# Antibody Fv variants against the MTTase N-terminal domain of RimO

The target is the MTTase N-terminal domain of ribosomal protein uS12 methylthiotransferase RimO from *Geobacter sulfurreducens*.

Target sequence: EKVSMVSLGCPKNLVDAEVMLGRLAKDRYEITTDEREADIIIVNTCSFIKEAKQESIDTILDLADRKQDGRCRLLIVTGCLPQRYQEELARELPEVDIFVGTGDYPRIAEIIEEKSS

Starting Fv, numbered sequentially along each chain: VH: QVQLVQSGAEVKKPGSSVKVSCKASGGNFSTSVISWVRQAPGQGLEYLGYISILFGIKRYNQKFKGRVTITADKSTSTAYMELSSLRSEDTAVYYCARDNPEILPGGPLYYWGQGTMVTVSS VL: DVVMTQSPLSLPVTLGQPASISCRSSQSLVRFNGDIMLYWFQQRPGQSPRRLIYKLSNRDSGVPDRFSGSGSGTDFTLKISRVEAEDVGVYYCMQALFGPLTFGQGTKLEIK

Structure prediction before any mutation:
């Protein structure tokens, strides 16, 4: 399966994205930069400031369209936004399949496997 | 107990715009999702879009994209729907609706306003 | 858009008898977490719609237990075990998985 990651916002998000990508590449996942070819899309979000929260929401909405016009079967939102607002996001974004808070980055591959069954 | 009270009936000419208000009382407006649904006389229900107050998310049915604008004012706990470039086919009752704050997993369209009749005629 | 197709569109029923309304979706309404995002609404004459059932089979507060929802990923049924006079109105199914939210055409329930 092909995975694409879109990492938003702050410099810490880049480091966290590299950790998650490293774990996925050691497993059976192929990393792609083309969201239209990805079976799994991960949006790594930031919500520390108002502009970052809005950018995160806008990006999630844009990539959710890949479930209709692309190959996306799993849309995953990680990072600060779900850490703070998971229940509200789940209510408002039914297109998102999995939310992962900041403490769960090292387990990303396991979480995908557990929730994919 | 949540209540949604809408503005009164409107008669409009083709080409003009209408703005319907939906004032909420009870519940927490700041975390609500306000949806808009219309019903032409004798016809079924048609979804227009929604606004998420918490996240500022706005989604529109693409059938109406460009003509529908949904907004909210937190200070007055009021949501608005504006429909521009009106045509006779837009004659309908317009409803606002929101989620049940006591059952978040229950999803949208639990509490409904009383409806606002908008008549478009020359 | 997901197309929701109801049948029948008109349903005359004798008081006290059961009624059944079918709804079909053009796509599966099963969310990844297993929820089936199918909703039922009732609209009595002259009134706003009222939500009856959320997520396939969950009755909202105050909805009589003679109403039940069931189905699969694309094929859904609303049943009324014993129709009462107050049940007259139009019933709509709706999907809430894909934007925009879409309704069926409505089923008008009437007493014979």
């Amino acid at each position: 399966e092909k995975v694409s990651m879109v990492s938003l916002g702050c410099p810490k998000n880049l480091v966290d994205a590299e950790v998650m990508l490293g774990r996925l590449a050691k497993d059976r996942y192929e990393i792609t930069t083309d969201e239209r070819e990805a079976d799994i899309i991960i949006v790594n979000t930031c919500s520390f400031i108002k502009e970052a929260k809005q950018e995160s929401i806008d990006t999630i909405l844009d990539l959710a369209d890949r479930k209709q016009d692309g190959r996306c079967r799993l849309l995953i939102v990680t990072g600060c936004l779900p850490q703070r607002y998971q229940e509200e996001l789940a209510r408002e974004l039914p297109e998102v399949d999995i939310f992962v808070g900041t403490g769960d980055y090292p387990r990303i591959a396991e979480i995908i496997e557990e929730k994919s069954s | 107990q949540v209540q949604l009270v809408q503005s009164g009936a409107e008669v409009k000419k083709p080409g003009s715009s209408v703005k319907v208000s939906c004032k909420a009382s009870g519940g927490n407006f700041s975390t609500s999702v306000i949806s808009w649904v219309r019903q032409a006389p004798g016809q079924g229900l048609e979804y227009l879009g929604y606004i998420s107050i918490l996240f500022g998310i706005k989604r529109y049915n693409q059938k109406f994209k460009g003509r529908v604008t949904i907004t909210a004012d937190k200070s007055t706990s009021t949501a608005y729907m504006e429909l521009s470039s009106l045509r006779s086919e837009d004659t309908a009752v317009y409803y606002c609706a929101r989620d049940n704050p006591e059952i978040l997993p229950g999803g949208p369209l639990y509490y409904w306003g009383q409806g606002t009749m908008v008549t478009v005629s020359s | 858009d997901v197309v929701m197709t109801q049948s029948p569109l008109s349903l005359p029923v004798t008081l006290g008898q059961p009624a059944s309304i079918s709804c079909r979706s053009s796509q599966s309404l099963v969310r990844f977490n297993g929820d089936i995002m199918l909703y039922w609404f009732q609209q009595r004459p002259g009134q706003s719609p009222r939500r009856l059932i959320y997520k396939l089979s969950n009755r909202d507060s105050g909805v009589p237990d003679r109403f039940s929802g069931s189905g699969s990923g694309t094929d859904f049924t609303l049943k009324i075990s014993r129709v009462e006079a107050e049940d007259v109105g139009v019933y709509y199914c709706m999907q809430a998985l894909f934007g925009p939210l879409t309704f069926g055409q409505g089923t008008k329930l009437e007493i014979k």

All structures and binding outcomes described here are computed predictions, not measurements.

## Round 1: light p.Phe32Arg

The replacement light p.Phe32Arg, in CDR-L1, is predicted to be damaging, and the starting design remains the parent. The phenylalanine rests against target Leu74, Asp97, Ile98, Lys115 and Ser116. A charged arginine probably suits this partly hydrophobic patch less well, although the variant has no reliable modelled complex to confirm this.

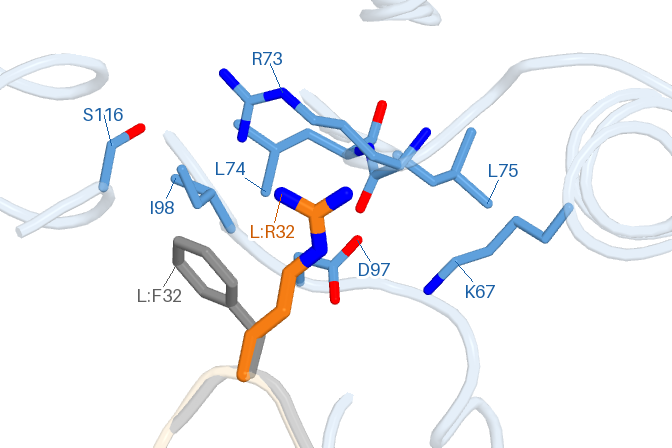
Light p.Phe32Arg overlaid on the parent's pose, with the old side chain gray, the new one orange and target residues, including Leu74, Asp97 and Ile98, blue. Dashes in these pictures mark polar contacts in a single prediction; some don't hold up in repeat predictions, and the text doesn't count them.

## Round 2: heavy p.Val33Lys

In CDR-H1, heavy p.Val33Lys is predicted to be tolerated, with no gain, and is not kept. Valine packs against target Glu92, whereas lysine only grazes it despite their opposite charges.

Heavy Thr31 and Asp99 lose their bonds to target Arg91. Meanwhile, heavy Ile57 reaches target Gln54, and heavy Arg59 trades its salt bridge with target Glu95 for bridges with Asp58 and Asp62. These shifts may cancel out.

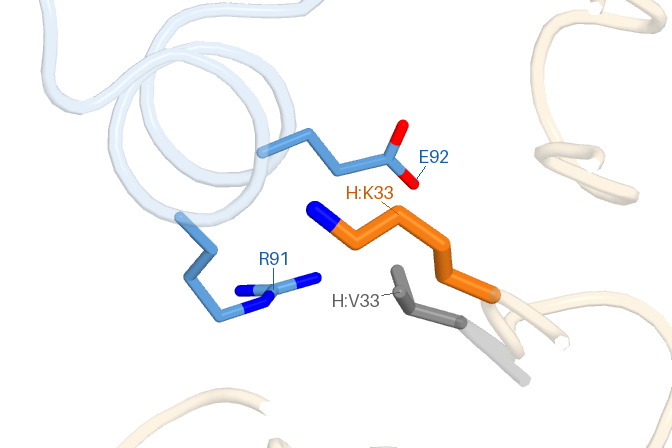
Heavy p.Val33Lys beside target Arg91 and Glu92.

## Round 3: heavy p.Arg59Lys and light p.Phe98Leu

Together, heavy p.Arg59Lys in CDR-H2 and light p.Phe98Leu in CDR-L3 are predicted to be severely damaging, so the parent stands. In the parent, the arginine forms a salt bridge with target Glu95 and the phenylalanine lies against target Gln68. The variant cannot be placed with confidence. Both replacements preserve general chemistry, so reach or shape may matter, but neither can be blamed individually.

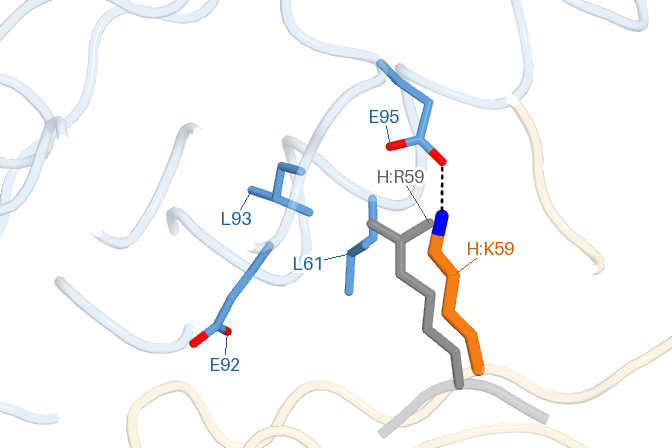
Heavy p.Arg59Lys with target Leu61, Glu92, Leu93 and Glu95.

## Round 4: heavy p.Phe55Gln

The prediction for heavy p.Phe55Gln, in CDR-H2, is strongly damaging, and it is discarded. The phenylalanine ring sits among target Ile57, Tyr85, Glu88, Leu89 and Glu92, while the glutamine variant yields no dependable binding geometry. A polar amide is probably a poor substitute in this largely nonpolar pocket between helices.

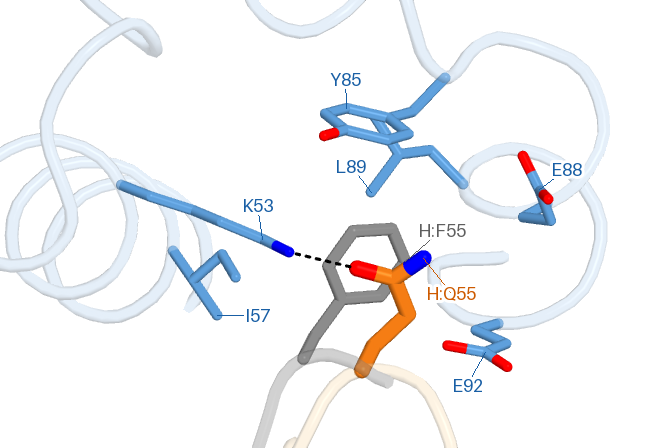
Heavy p.Phe55Gln among target residues including Ile57, Tyr85 and Leu89.

## Round 5: heavy p.Gly56Asp and light p.Gly99Gln

Combining heavy p.Gly56Asp in CDR-H2 with light p.Gly99Gln in CDR-L3 is predicted to be advantageous, and this variant becomes the parent. Neither glycine makes a consistent target contact. The new aspartate brushes target Gln54, and the glutamine just reaches target Glu95. Such marginal contacts do not explain the gain, and the share of each replacement is unknown.

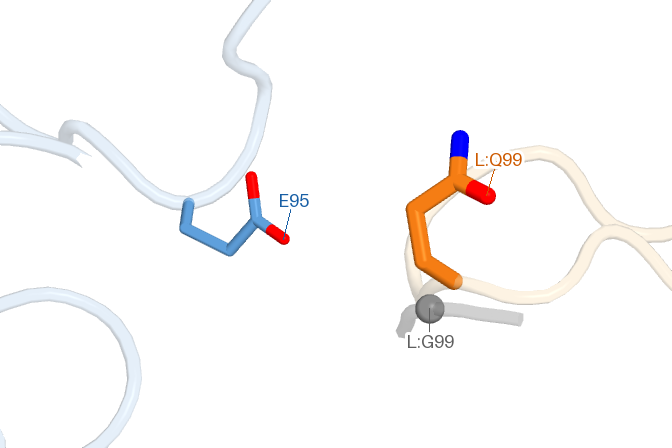
Light p.Gly99Gln next to target Glu95.

## Round 6: heavy p.Leu54Phe and light p.Arg31Lys

The pair heavy p.Leu54Phe (CDR-H2) and light p.Arg31Lys (CDR-L1) is predicted to be neutral and is not carried forward. Phenylalanine keeps leucine's packing against target Tyr85 and Glu88. Lysine, like arginine, lies against target Pro94 and hydrogen-bonds to its backbone, but lacks arginine's bond to the target Ala90 backbone.

Light Phe98 gains contact with target Lys67 and Gln68. This may offset the loss of bonds from heavy Thr31 and Asp99 to target Arg91, and from heavy Tyr50 to target Glu92.

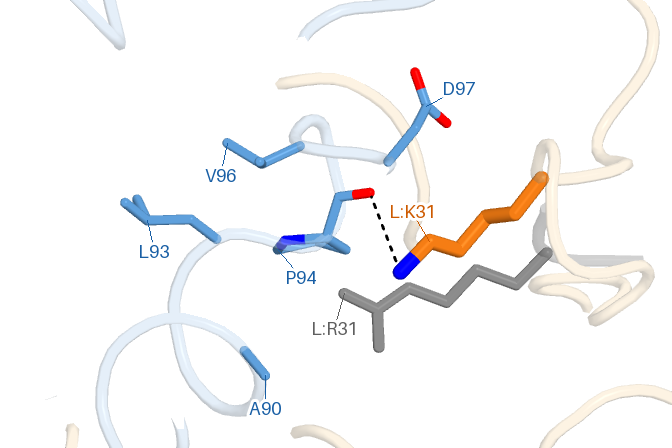
Light p.Arg31Lys near target Ala90, Pro94 and Val96.

## Round 7: heavy p.Leu54Phe

On its own, heavy p.Leu54Phe is predicted to be tolerated without benefit, leaving the parent unchanged. The ring retains contact with target Tyr85 but not Glu88. The same bonds to target Arg91 and Glu92 disappear as in round 6, while light Phe98 meets target Gln68. Either hydrophobic side chain appears sufficient to cover the tyrosine.

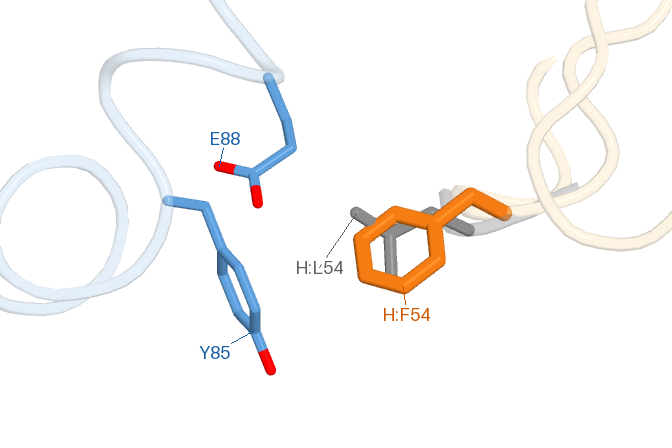
Heavy p.Leu54Phe with target Tyr85 and Glu88.

## Round 8: heavy p.Phe55Trp

A damaging effect is predicted for heavy p.Phe55Trp, which is dropped. Tryptophan still touches target Tyr85, Glu88 and Glu92 and adds Lys53, but gives up target Ile57 and Leu89. Heavy Tyr50 and Leu104 also lose their respective contacts with target Glu92 and Arg91, although light Phe98 gains target Gln68. The larger ring seems unable to settle against the pocket's aliphatic residues, suggesting that size matters alongside hydrophobicity.

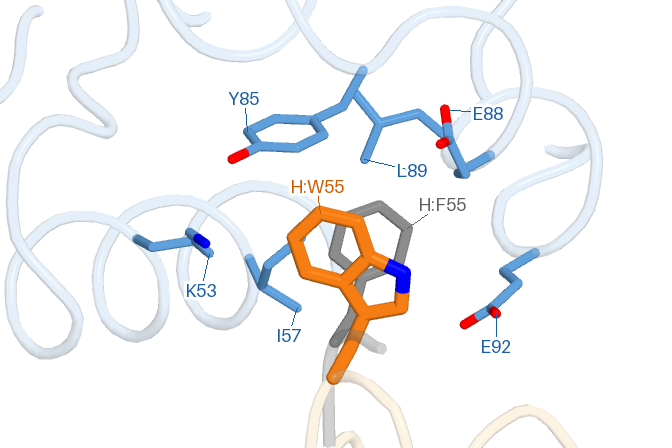
Heavy p.Phe55Trp among target residues including Lys53, Ile57, Tyr85 and Leu89.

## Round 9: heavy p.Asn28Thr

The CDR-H1 replacement heavy p.Asn28Thr is predicted to be neutral, and the parent is retained. Neither residue engages the target consistently, which probably explains why exchanging these small polar side chains matters little.

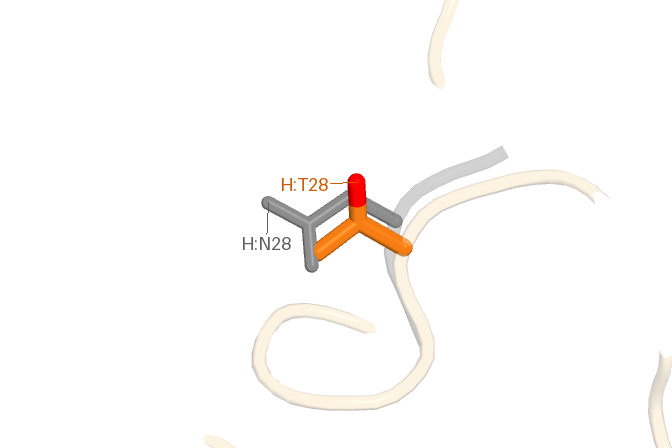
Heavy p.Asn28Thr, with no target residue close enough to draw.

## Round 10: heavy p.Val33Tyr and light p.Arg31Met

Introducing heavy p.Val33Tyr with light p.Arg31Met is predicted to be highly damaging, and neither is kept. In the parent, the valine contacts target Glu92 and the arginine hydrogen-bonds to the backbone of target Ala90 and Pro94. Methionine's side chain cannot donate those bonds, and tyrosine may crowd the interface. Without a trustworthy model or separate variants, either explanation remains possible.

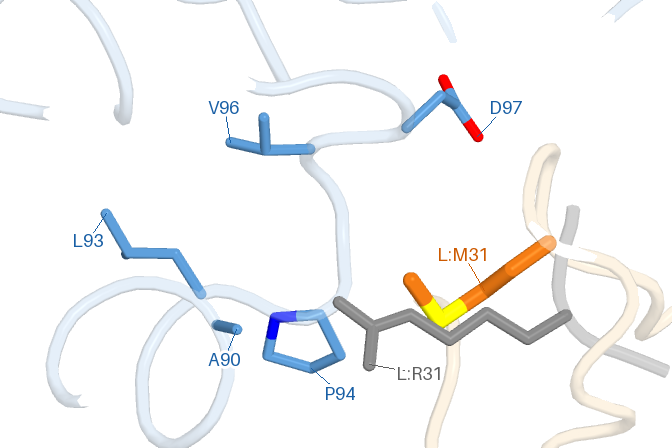
Light p.Arg31Met near target Ala90, Pro94 and Val96.

## Round 11: heavy p.Val33Asn and heavy p.Phe55Lys

Heavy p.Val33Asn and heavy p.Phe55Lys are jointly predicted to be severely damaging, so the parent stays. They remove the valine beside target Glu92 and the ring against target Ile57, Tyr85 and Leu89, and no convincing complex emerges. A penalty for putting charge in that pocket would agree with round 4, but the asparagine may also contribute.

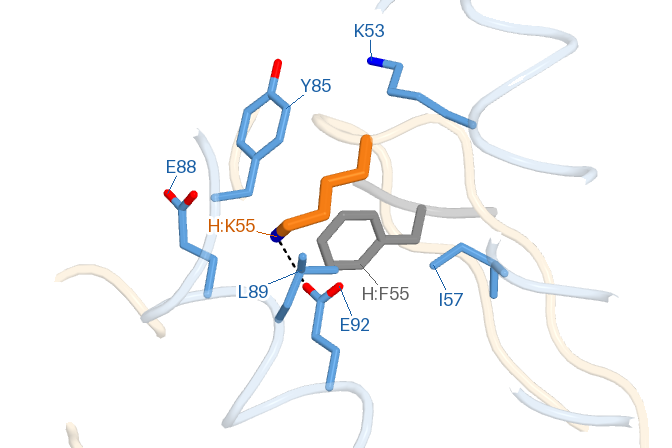
Heavy p.Phe55Lys with target residues including Ile57, Tyr85, Leu89 and Glu92.

## Round 12: heavy p.Ile57Thr

In CDR-H2, heavy p.Ile57Thr is predicted to be strongly advantageous and gives the new parent. The isoleucine packs against target Ile57 and Leu61, whereas threonine meets target Gln54 and Ile57. Neighbouring heavy Asp56 gains packing and a salt bridge with target Lys50, plus a backbone hydrogen bond to target Gln54.

Hydrogen bonds from heavy Thr31, heavy Tyr50 and light Arg31 to target Arg91, Glu92 and Ala90, respectively, are lost. The smaller, more polar threonine may let the loop seat well enough to outweigh these losses.

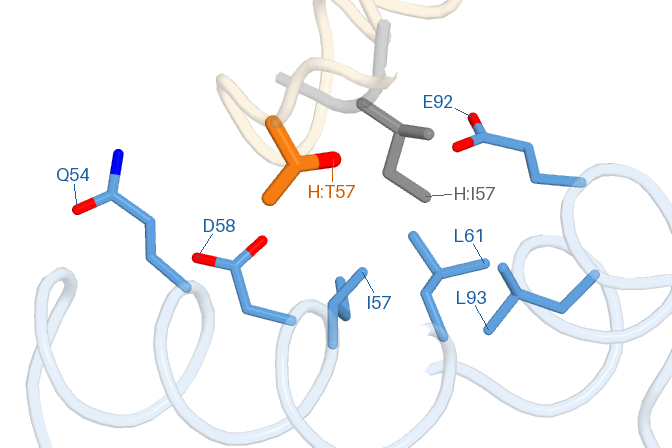
Heavy p.Ile57Thr beside target Gln54, Ile57, Leu61 and Glu92.

## Round 13: heavy p.Ser52Gly

An advantageous effect is predicted for heavy p.Ser52Gly, in CDR-H2, and it joins the parent. Serine hydrogen-bonds to target Glu92, which glycine scarcely contacts. However, heavy Tyr50 now packs against that glutamate and bonds to its backbone, and heavy Val33 reaches target Arg91. Heavy Asp56 loses the contacts it gained in round 12, so these appear dispensable. Glycine may provide room or flexibility for the loop to fit around the glutamate.

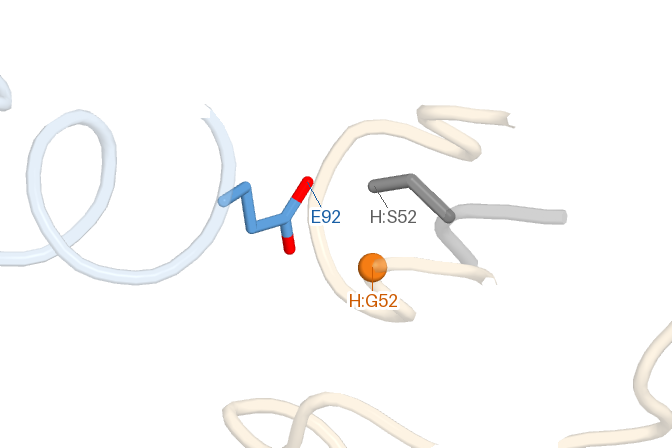
Heavy p.Ser52Gly next to target Glu92.

## Round 14: light p.Gln99Met

Light p.Gln99Met, in CDR-L3, is predicted to be tolerated but no better, and is not adopted. Methionine preserves packing against target Glu95 while the backbone hydrogen bond to target Gln68 disappears, suggesting that this bond contributes little.

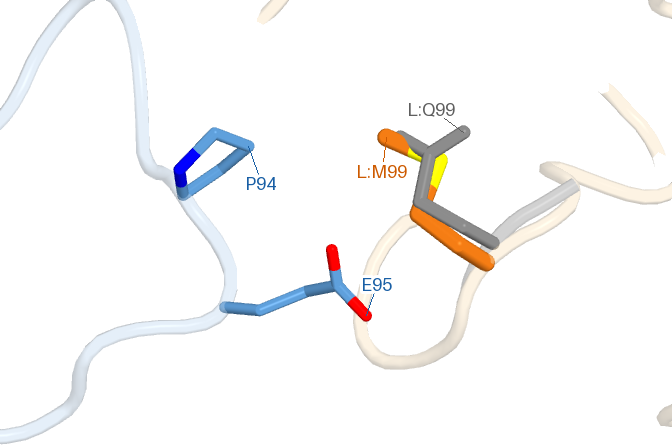
Light p.Gln99Met with target Pro94 and Glu95.

## Final design and target preferences

The best design overall comes from round 13 and carries heavy p.Ser52Gly, p.Gly56Asp and p.Ile57Thr with light p.Gly99Gln. It is predicted to be far better than the start.

Final sequence: VH: QVQLVQSGAEVKKPGSSVKVSCKASGGNFSTSVISWVRQAPGQGLEYLGYIGILFDTKRYNQKFKGRVTITADKSTSTAYMELSSLRSEDTAVYYCARDNPEILPGGPLYYWGQGTMVTVSS VL: DVVMTQSPLSLPVTLGQPASISCRSSQSLVRFNGDIMLYWFQQRPGQSPRRLIYKLSNRDSGVPDRFSGSGSGTDFTLKISRVEAEDVGVYYCMQALFQPLTFGQGTKLEIK

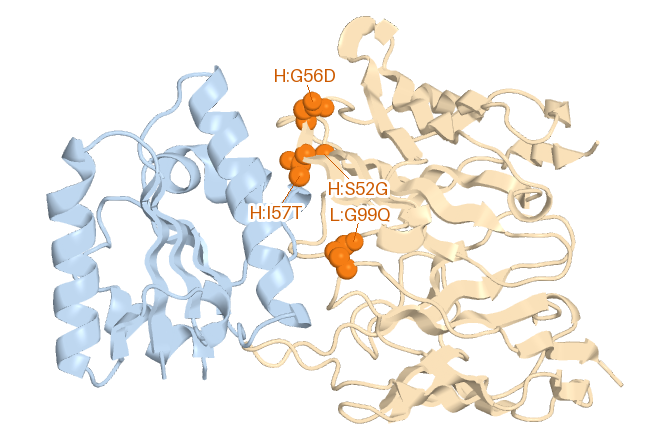
The final complex, with the target pale blue, the binder pale orange and side chains that differ from the start as orange spheres.

The predictions favor a CDR-H2 loop fitted around target Glu92, which receives hydrogen bonds from heavy Thr57 and the backbones of heavy Ile53, Leu54 and Phe55. In this loop they prefer glycine at 52, threonine at 57 and phenylalanine at 55 for the pocket lined by target Ile57, Tyr85 and Leu89. Heavy position 54 accepts leucine or phenylalanine. Heavy Asp56 and light Gln99 are supported only as a pair, and methionine can replace the latter.

Around this core, the favored model keeps light Phe32 against target Leu74 and Ile98, and a positively charged hydrogen-bond donor at light 31 facing the target backbone. Heavy Arg59 pairs with target Asp65 and Glu95, light Phe98 covers target Gln68, and heavy Val33 and Leu104 lie against target Arg91.

The predictions argue against polar or oversized residues at heavy 55 and against arginine at light 32. They also disfavor the paired replacements of rounds 3, 10 and 11, whose individual effects remain unresolved.